Substitutions in a nanobody designed against a Bacillaceae group-specific protein

The target was a group-specific protein from Bacillaceae: MGRMKRILVWGIVVGLLLVSYYPLKLRGALAQEENPMRHLLAIMKVDFTTSQYEKVSKDEFGNIYISNSSHRPLKDYMRQHGWKFTEQYGSGLEFEKDGNKTVVVLRHYSGFYNLWHVPFEVLE

The starting nanobody, numbered sequentially and not by an antibody scheme, was: QVQLVETGGGLVQPGGSLRLSCTASGFQLSYIHLTWYRQAPGKQRELVAVINKTGNKTNYTDSVRGRFTISRDNTKNMVYLQMNSLKPEDTAVYYCNVPFSGSWGQGTQVTVSS

A model of the two together, with the target as the first chain:
């Protein structure tokens, strides 16, 4: 078997392992998203860089971020914008700033990540 | 997980009215945006109305604008959908939902027929 064929075989094997790694880790969660490539790229940045979170989308009410499965990136984000955590009701985390209250909704994503929705008024 | 409960559905004649209510078990709906959706048999779930956290901004899908009113009472942790001038086309299961939460209740059936 020539050196070039050996390199091709190992390239295919590595490619198949990579193709299987993220489907197992994400458990099909990407298939439910409107922009699965943006979610995948954000996940890779969280996994392989110093980034604590990445924006993956927005809706008419706010921005959606992804982070690891801890609450620390979400709470750090809110604190950096002047919001203090007050309490949690299930998947809703309540924050307060200057007498105003807002809720960040957290959703688990494949068991390894959190998605969290930050209302636009947080930035005001 | 967010657990939402929809009530107030029923059978009404065309032109009638119903008031739907949305409550949450163990979750505070105050200070969060909320959406009403509906799903007719064989159709996709469609947006009906949205309300912001304070209740001073609302929006509606065109087919219900002027007939339906979304409102809230944050002191009671309640969100409402007042449905007036009901039409047979409004027949569906109605759901309230916290945007992004990914959780849906069982909904409440609204049936408009003679």
């Amino acid at each position: 078997m020539g050196r070039m064929k050996r390199i091709l075989v190992w390239g295919i094997v590595v490619g198949l392992l990579l193709v299987s790694y993220y489907p197992l880790k994400l458990r099909g969660a990407l298939a439910q998203e409107e922009n699965p490539m943006r979610h995948l790229l954000a996940i890779m940045k969280v996994d392989f860089t110093t980034s604590q979170y990445e924006k993956v989308s927005k809706d008419e009410f706010g921005n959606i971020y992804i982070s690891n499965s801890s609450h620390r990136p979400l709470k750090d984000y809110m604190r950096q914008h002047g919001w203090k955590f007050t309490e949690q009701y299930g998947s809703g985390l309540e924050f307060e700033k200057d007498g105003n209250k807002t809720v960040v909704v957290l959703r688990h994503y494949s068991g390894f990540y959190n998605l969290w929705h930050v209302p636009f008024e947080v930035l005001e | 997980q967010v657990q939402l409960v929809e009530t107030g559905g029923g059978l009404v004649q065309p032109g009638g009215s119903l008031r739907l209510s949305c409550t949450a078990s163990g979750f505070q709906l105050s200070y969060i945006h909320l959406t009403w959706y509906r799903q007719a048999p064989g159709k996709q779930r469609e947006l009906v109305a949205v309300i912001n956290k304070t209740g001073n901004k609302t929006n509606y899908t065109d087919s219900v604008r002027g007939r339906f009113t979304i409102s809230r009472d944050n002191t009671k942790n309640m969100v409402y959908l007042q449905m007036n001038s009901l039409k047979p086309e409004d027949t569906a299961v109605y759901y309230c939902n916290v945007p992004f939460s990914g959780s849906w209740g069982q909904g409440t059936q609204v049936t408009v027929s003679s």

Every structure and every change in binding came from prediction, not from measurement.

1. The first candidate put aspartate in place of Gly102, a CDR3 residue with no steady hold on the target. With this substitution, the binder was predicted to outbind the starting design, and it became the template for further changes. Asp102 lay against the target's Arg107, where a negative side chain plausibly suited the positive charge.

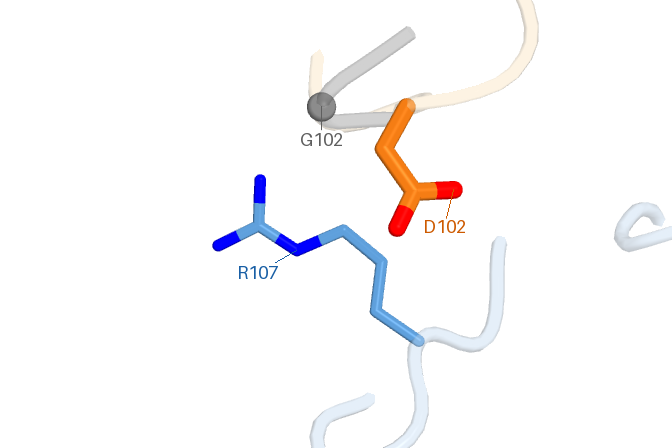
Aspartate in place of Gly102 beside target Arg107, with the old side chain in gray, the new one in orange and the target in blue. In every panel, a dashed line is a polar contact in that particular model; only those that persist from model to model count as bonds in the text.

2. Next came valine in place of both Ile32 and His33, and methionine in place of Lys53. On the target, Ile32 had touched Val103, His33 had met Phe61 and Glu121, and Lys53 had bonded to Glu121 and the Lys101 backbone. Against the template, this candidate won by a wide margin on predicted binding and replaced it. Val32 kept target Val103, Val33 met Phe61 and Pro119, and Met53 lay along Thr102, Pro119 and Glu121. The binder's Tyr31 also gained backbone hydrogen bonds to target Thr102 and Val103. A closer, more hydrophobic fit probably helped, though no single substitution could be credited.

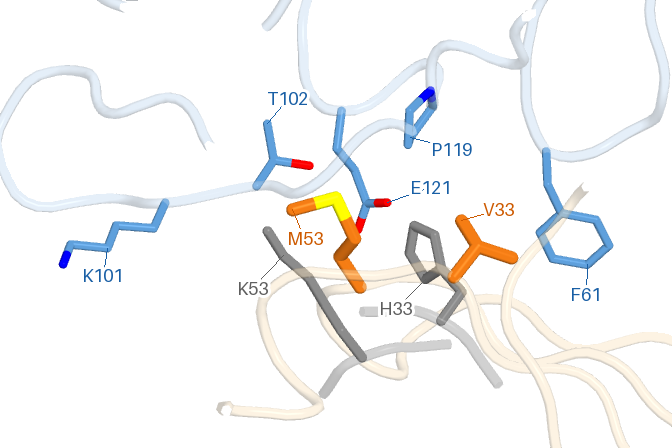
Methionine in place of Lys53 and valine in place of His33, with target Phe61, Lys101, Thr102, Pro119 and Glu121.

3. This candidate had alanine in place of Gly26, which lacked a steady contact, and lysine in place of Thr54, which hydrogen-bonded to target Glu121. After these substitutions, the binder showed a gain in computed affinity, and both were carried forward. Ala26 reached target Tyr89, while Lys54 kept the backbone bond to Glu121 and added a salt bridge to Glu124. Either new contact could have contributed.

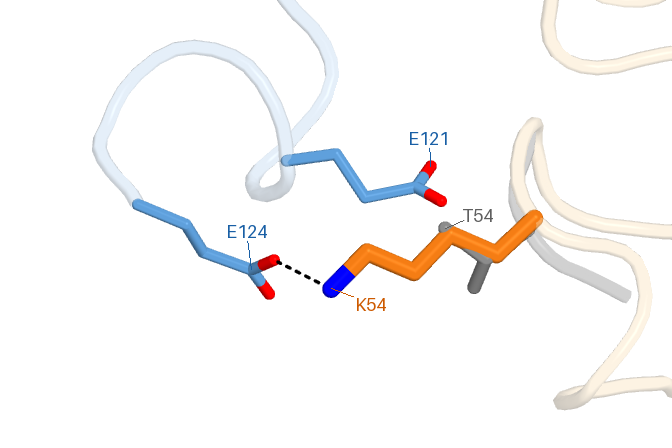
Lysine in place of Thr54, with target Glu121 and Glu124.

4. Glycine went in place of Ala26, which touched target Tyr89, and leucine in place of Phe100, which sat among target Ile64, Arg107, Leu115, Trp116 and His117. The predicted effect was inconsequential, and the template stayed. Gly26 only grazed Tyr89, and Leu100 kept all those neighbours except Ile64, suggesting that an aliphatic side chain could stand in for the ring.

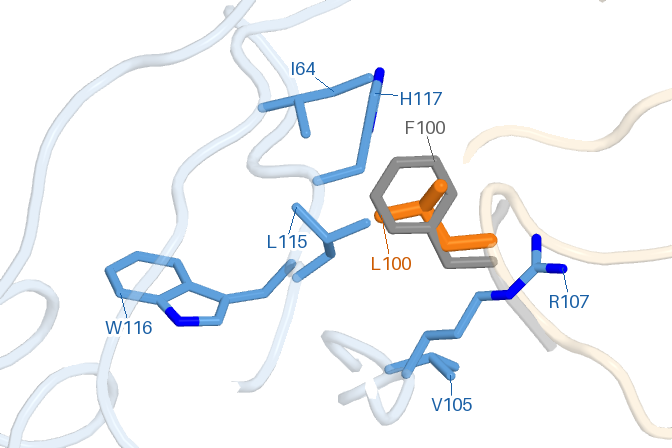
Leucine in place of Phe100, with target Ile64, Arg107, Leu115, Trp116 and His117.

5. Alanine went in place of both Val33 and Pro99, and tyrosine in place of Phe100. On the target, Val33 had touched Phe61 and Pro119, Pro99 had touched His117, and Phe100 had occupied the patch around Leu115. With these included, the binder was expected to fall far short of the template. Ala33 lost its contacts, Ala99 kept His117, and Tyr100 lost Trp116. The shorter side chain at 33 or the added hydroxyl at 100 may have been responsible.

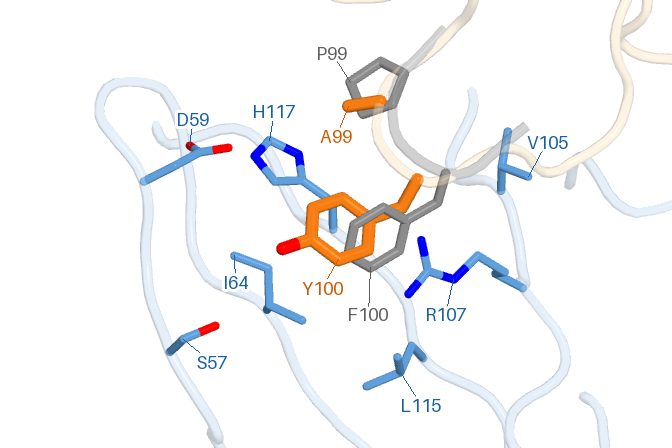
Tyrosine in place of Phe100 and alanine in place of Pro99, with target Ile64, Arg107, Leu115 and His117.

6. This candidate carried leucine in place of both Asn52 and Val98, and aspartate in place of Asn59. Asn52 and Asn59 had touched target Phe61 and hydrogen-bonded to Glu121 and Glu60, respectively, while Val98 had met Val105. Against the template, it lost heavily on modelled binding. Leu98 reached target Val103 as well as Val105, but Leu52 made only faint contact and Asp59 nothing steady. Lost hydrogen bonds and an acid placed near Glu60 were plausible causes.

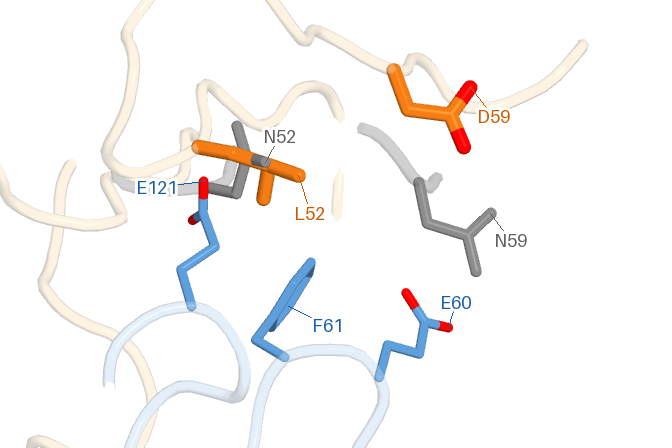
Leucine in place of Asn52 and aspartate in place of Asn59, with target Glu60, Phe61 and Glu121.

7. Phenylalanine went in place of Ala26, beside target Tyr89, and tryptophan in place of Val32, beside target Val103. After these substitutions, the binder showed a large loss in predicted affinity. Phe26 found no stable partner, and although Trp32 still touched Val103, the binder's Val98 lost target Val105. One or both rings may have been too bulky.

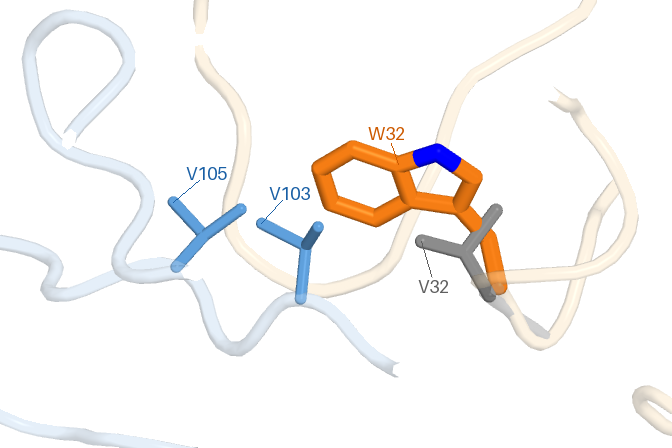
Tryptophan in place of Val32, with target Val103 and Val105.

8. Serine went in place of Val98, which rested on target Val105, and aspartate in place of Phe100, which covered the target's Leu115 patch. The computed verdict was strongly detrimental. Ser98 scarcely reached Val105. Asp100 kept target Ile64 and formed a salt bridge and a backbone hydrogen bond with Arg107, but gave up Leu115, Trp116 and His117. The new polar bonds apparently could not repay the lost hydrophobic contact.

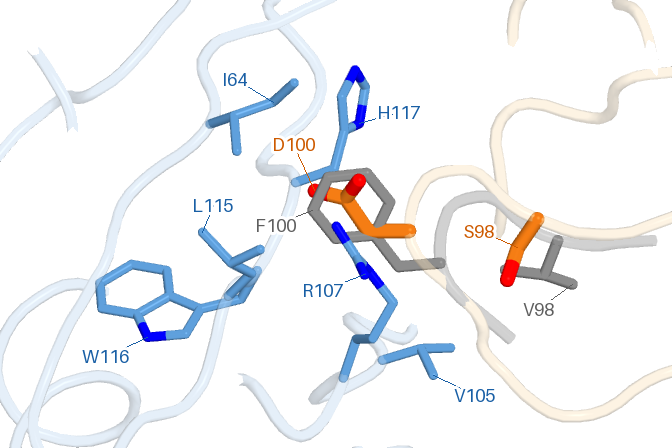
Aspartate in place of Phe100 and serine in place of Val98, with target Ile64, Val105, Arg107, Leu115, Trp116 and His117.

9. This candidate had tryptophan in place of Ile51, which only brushed target Phe61, and methionine in place of Val98, which touched target Val105. With both present, the binder was predicted to underperform the template badly. Met98 kept Val105 and Trp51 made no lasting contact. The whole binder shifted, taking its Ala26 and Phe27 off target Tyr89, perhaps to accommodate the added bulk.

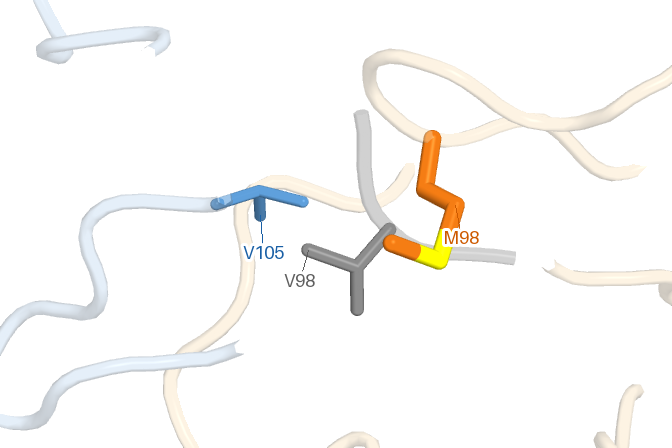
Methionine in place of Val98, with target Val105.

10. Aspartate went in place of Tyr31, which lay along target Lys101, Thr102 and Val103, and tyrosine in place of Lys57, which engaged target Glu60 and Phe61. Against the template, the pair lost by a wide margin on predicted binding. Asp31 kept the backbone hydrogen bonds but covered less of the strand and sat near target Glu94, probably causing repulsion. Tyr57 hydrogen-bonded to Glu60 but left Phe61, so the cost may have been shared.

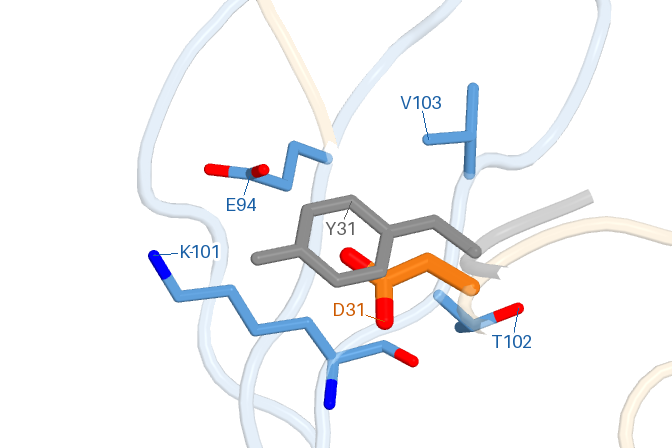
Aspartate in place of Tyr31, with target Glu94, Lys101, Thr102 and Val103.

11. Serine went in place of Phe27, whose ring leaned on target Tyr89. After this substitution, the binder showed a loss in modelled affinity. Ser27 merely skimmed target Tyr89 and Glu94, and the binder's Tyr31 traded target Lys101 and Val103 for Asn100. The ring probably both supplied contact and helped position CDR1.

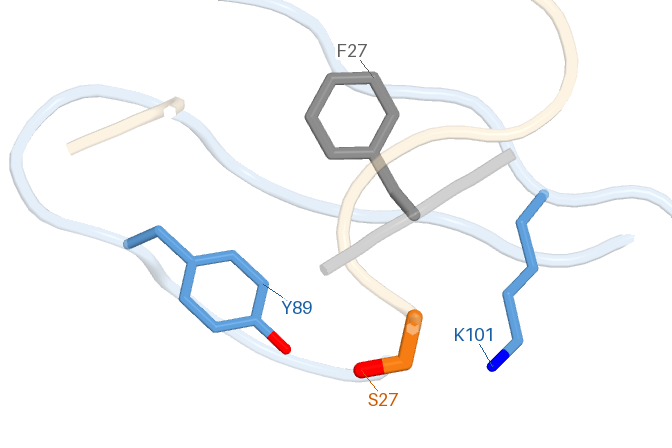
Serine in place of Phe27, with the old binder laid onto the new pose and target Tyr89 and Lys101 drawn.

12. Alanine went in place of the binder's Ser101, which made only glancing contact with target Val105. The predicted effect was severely detrimental. Ala101 touched Val105 just as lightly, so its own contacts did not explain the result. Elsewhere, the binder's Tyr31 lost its backbone bond to target Val103, and Met53 lost target Thr102, hinting at an indirect effect on how the loops sat.

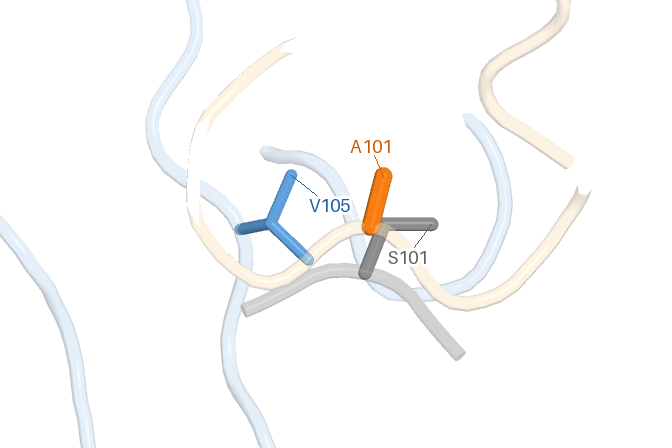
Alanine in place of Ser101, with target Val105.

13. This candidate put tryptophan in place of Val32, which touched target Val103, and phenylalanine in place of Val33, which touched target Phe61 and Pro119. As long as these were included, the binder was expected to trail the template by a long way. No reliable bound arrangement emerged, so new contacts could not be assigned. Crowding by the large rings was a reasonable guess.

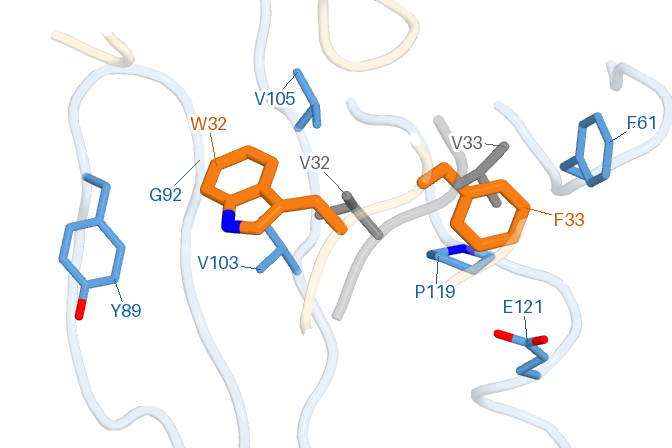
Phenylalanine in place of Val33 and tryptophan in place of Val32, with target Phe61, Val103, Val105 and Pro119.

14. Leucine alone went in place of Val32, next to target Val103. Against the template, it lost heavily on computed binding. Leu32 touched target Thr102 as well as Val103, but the binder's Tyr31 lost its backbone bond to Val103, and its Met53 lost Thr102. Even this slightly longer, differently branched side chain seemed to push its neighbours off the strand.

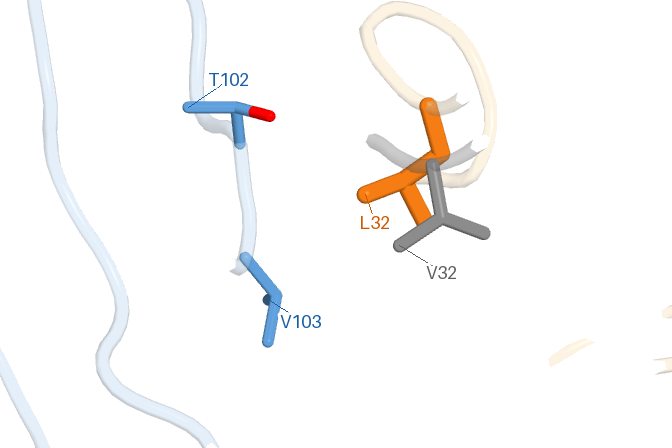
Leucine in place of Val32, with target Thr102 and Val103.

15. Leucine went in place of Lys57, which touched target Glu60 and Phe61 and hydrogen-bonded to the Glu60 backbone. After the substitution, predicted affinity was about level with the template, which was retained. Leu57 kept only Phe61, suggesting that the link from this position to Glu60 was dispensable.

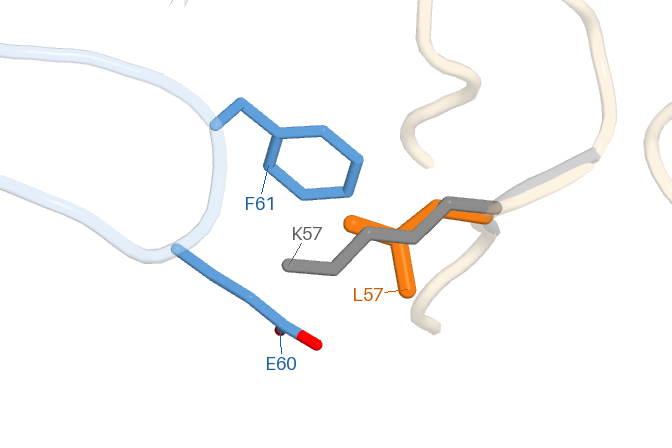
Leucine in place of Lys57, with target Glu60 and Phe61.

16. This candidate combined glycine in place of Ala26, methionine in place of Pro99 and leucine in place of Phe100. The old residues had touched the target's Tyr89, His117 and Leu115 patch, respectively. The computed verdict was neutral, and the template stayed. Gly26 largely let go of Tyr89, Met99 reached target Phe61 as well as His117, and Leu100 kept all the phenylalanine's partners. Judging by the similar result for candidate 4, methionine seemed to add little.

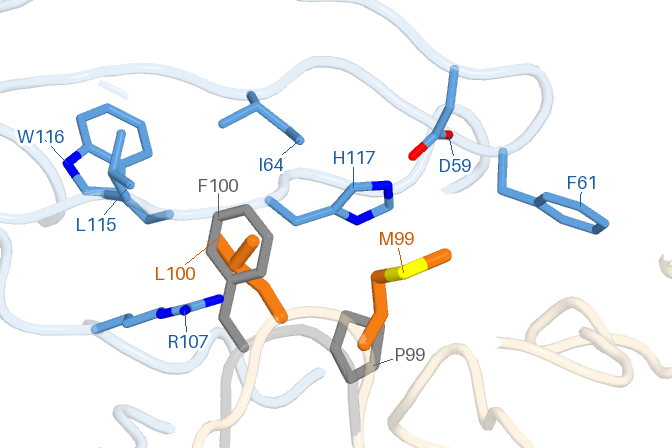
Leucine in place of Phe100 and methionine in place of Pro99, with target Phe61, Ile64, Arg107, Leu115, Trp116 and His117.

17. Leucine went in place of Asn59, which lay against target Glu60 and Phe61 and hydrogen-bonded to Glu60. With it included, the binder was predicted to track the template closely, and it was not adopted. Leu59 kept both neighbours without the hydrogen bond, so neutral contact appeared to be enough here.

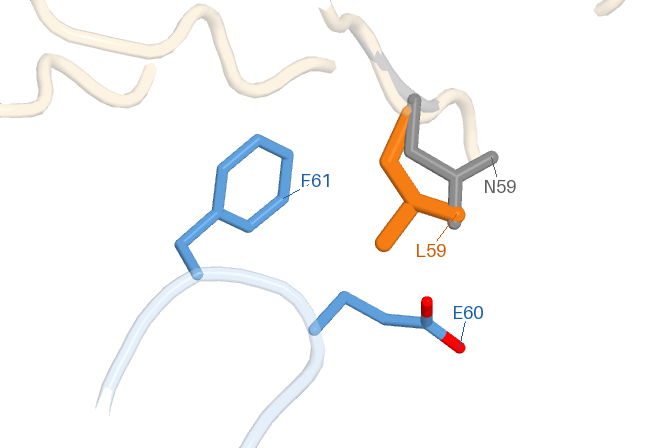
Leucine in place of Asn59, with target Glu60 and Phe61.

18. Leucine went in place of Asn52, which touched target Phe61 and Glu121 and hydrogen-bonded to Glu121. Against the template, it lost on predicted binding. Leu52 stayed beside Glu121 but gave up that bond and Phe61, while the binder's Val33 and Met53 lost target Pro119 and Thr102, respectively. This asparagine's hydrogen bond probably helped hold the surrounding contacts in place.

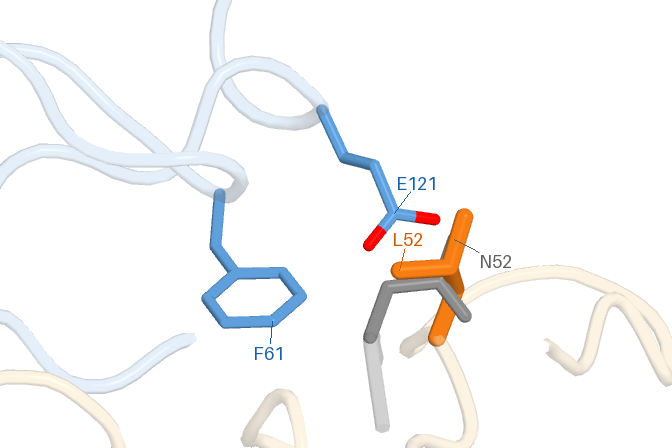
Leucine in place of Asn52, with target Phe61 and Glu121.

The best design overall was candidate 3, predicted to bind far better than the start, with a confidently modelled interface. It carried Ala26, Val32, Val33, Met53, Lys54 and Asp102.

Its sequence was: QVQLVETGGGLVQPGGSLRLSCTASAFQLSYVVLTWYRQAPGKQRELVAVINMKGNKTNYTDSVRGRFTISRDNTKNMVYLQMNSLKPEDTAVYYCNVPFSDSWGQGTQVTVSS

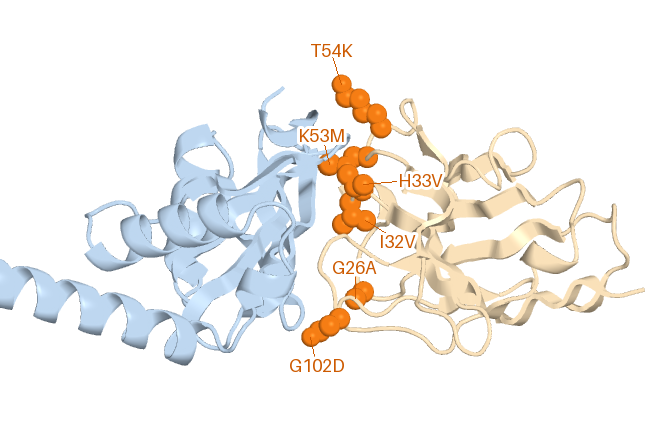
The whole final complex, with the target in pale blue, the binder in pale orange and the side chains that differ from the start as orange spheres.

In CDR1, the predictions favored an aromatic Phe27 against target Tyr89, and Tyr31 lying along the target strand from Lys101 to Val103, backbone paired with backbone. They favored compact valines at binder positions 32 and 33, facing target Val103, Phe61 and Pro119.

In CDR2, they favored Asn52 hydrogen-bonding to target Glu121. The best design also had a hydrophobic Met53 across target Thr102 and Pro119 and a positive Lys54 near target Glu124, though neither was tested alone. Binder positions 57 and 59 tolerated leucine.

In CDR3, they favored Val98 on target Val105, a hydrophobic phenylalanine or leucine at 100 on the target's Leu115 patch, serine kept at 101, and an acidic Asp102 beside target Arg107.

The predictions argued against leucine at binder positions 32 or 52, serine at 27 and alanine at 101. Less certainly, since the evidence came from combined substitutions, they also argued against large rings at 26, 32, 33 or 51, polar residues at 98 or 100, and acids facing the target's Glu60 or Glu94.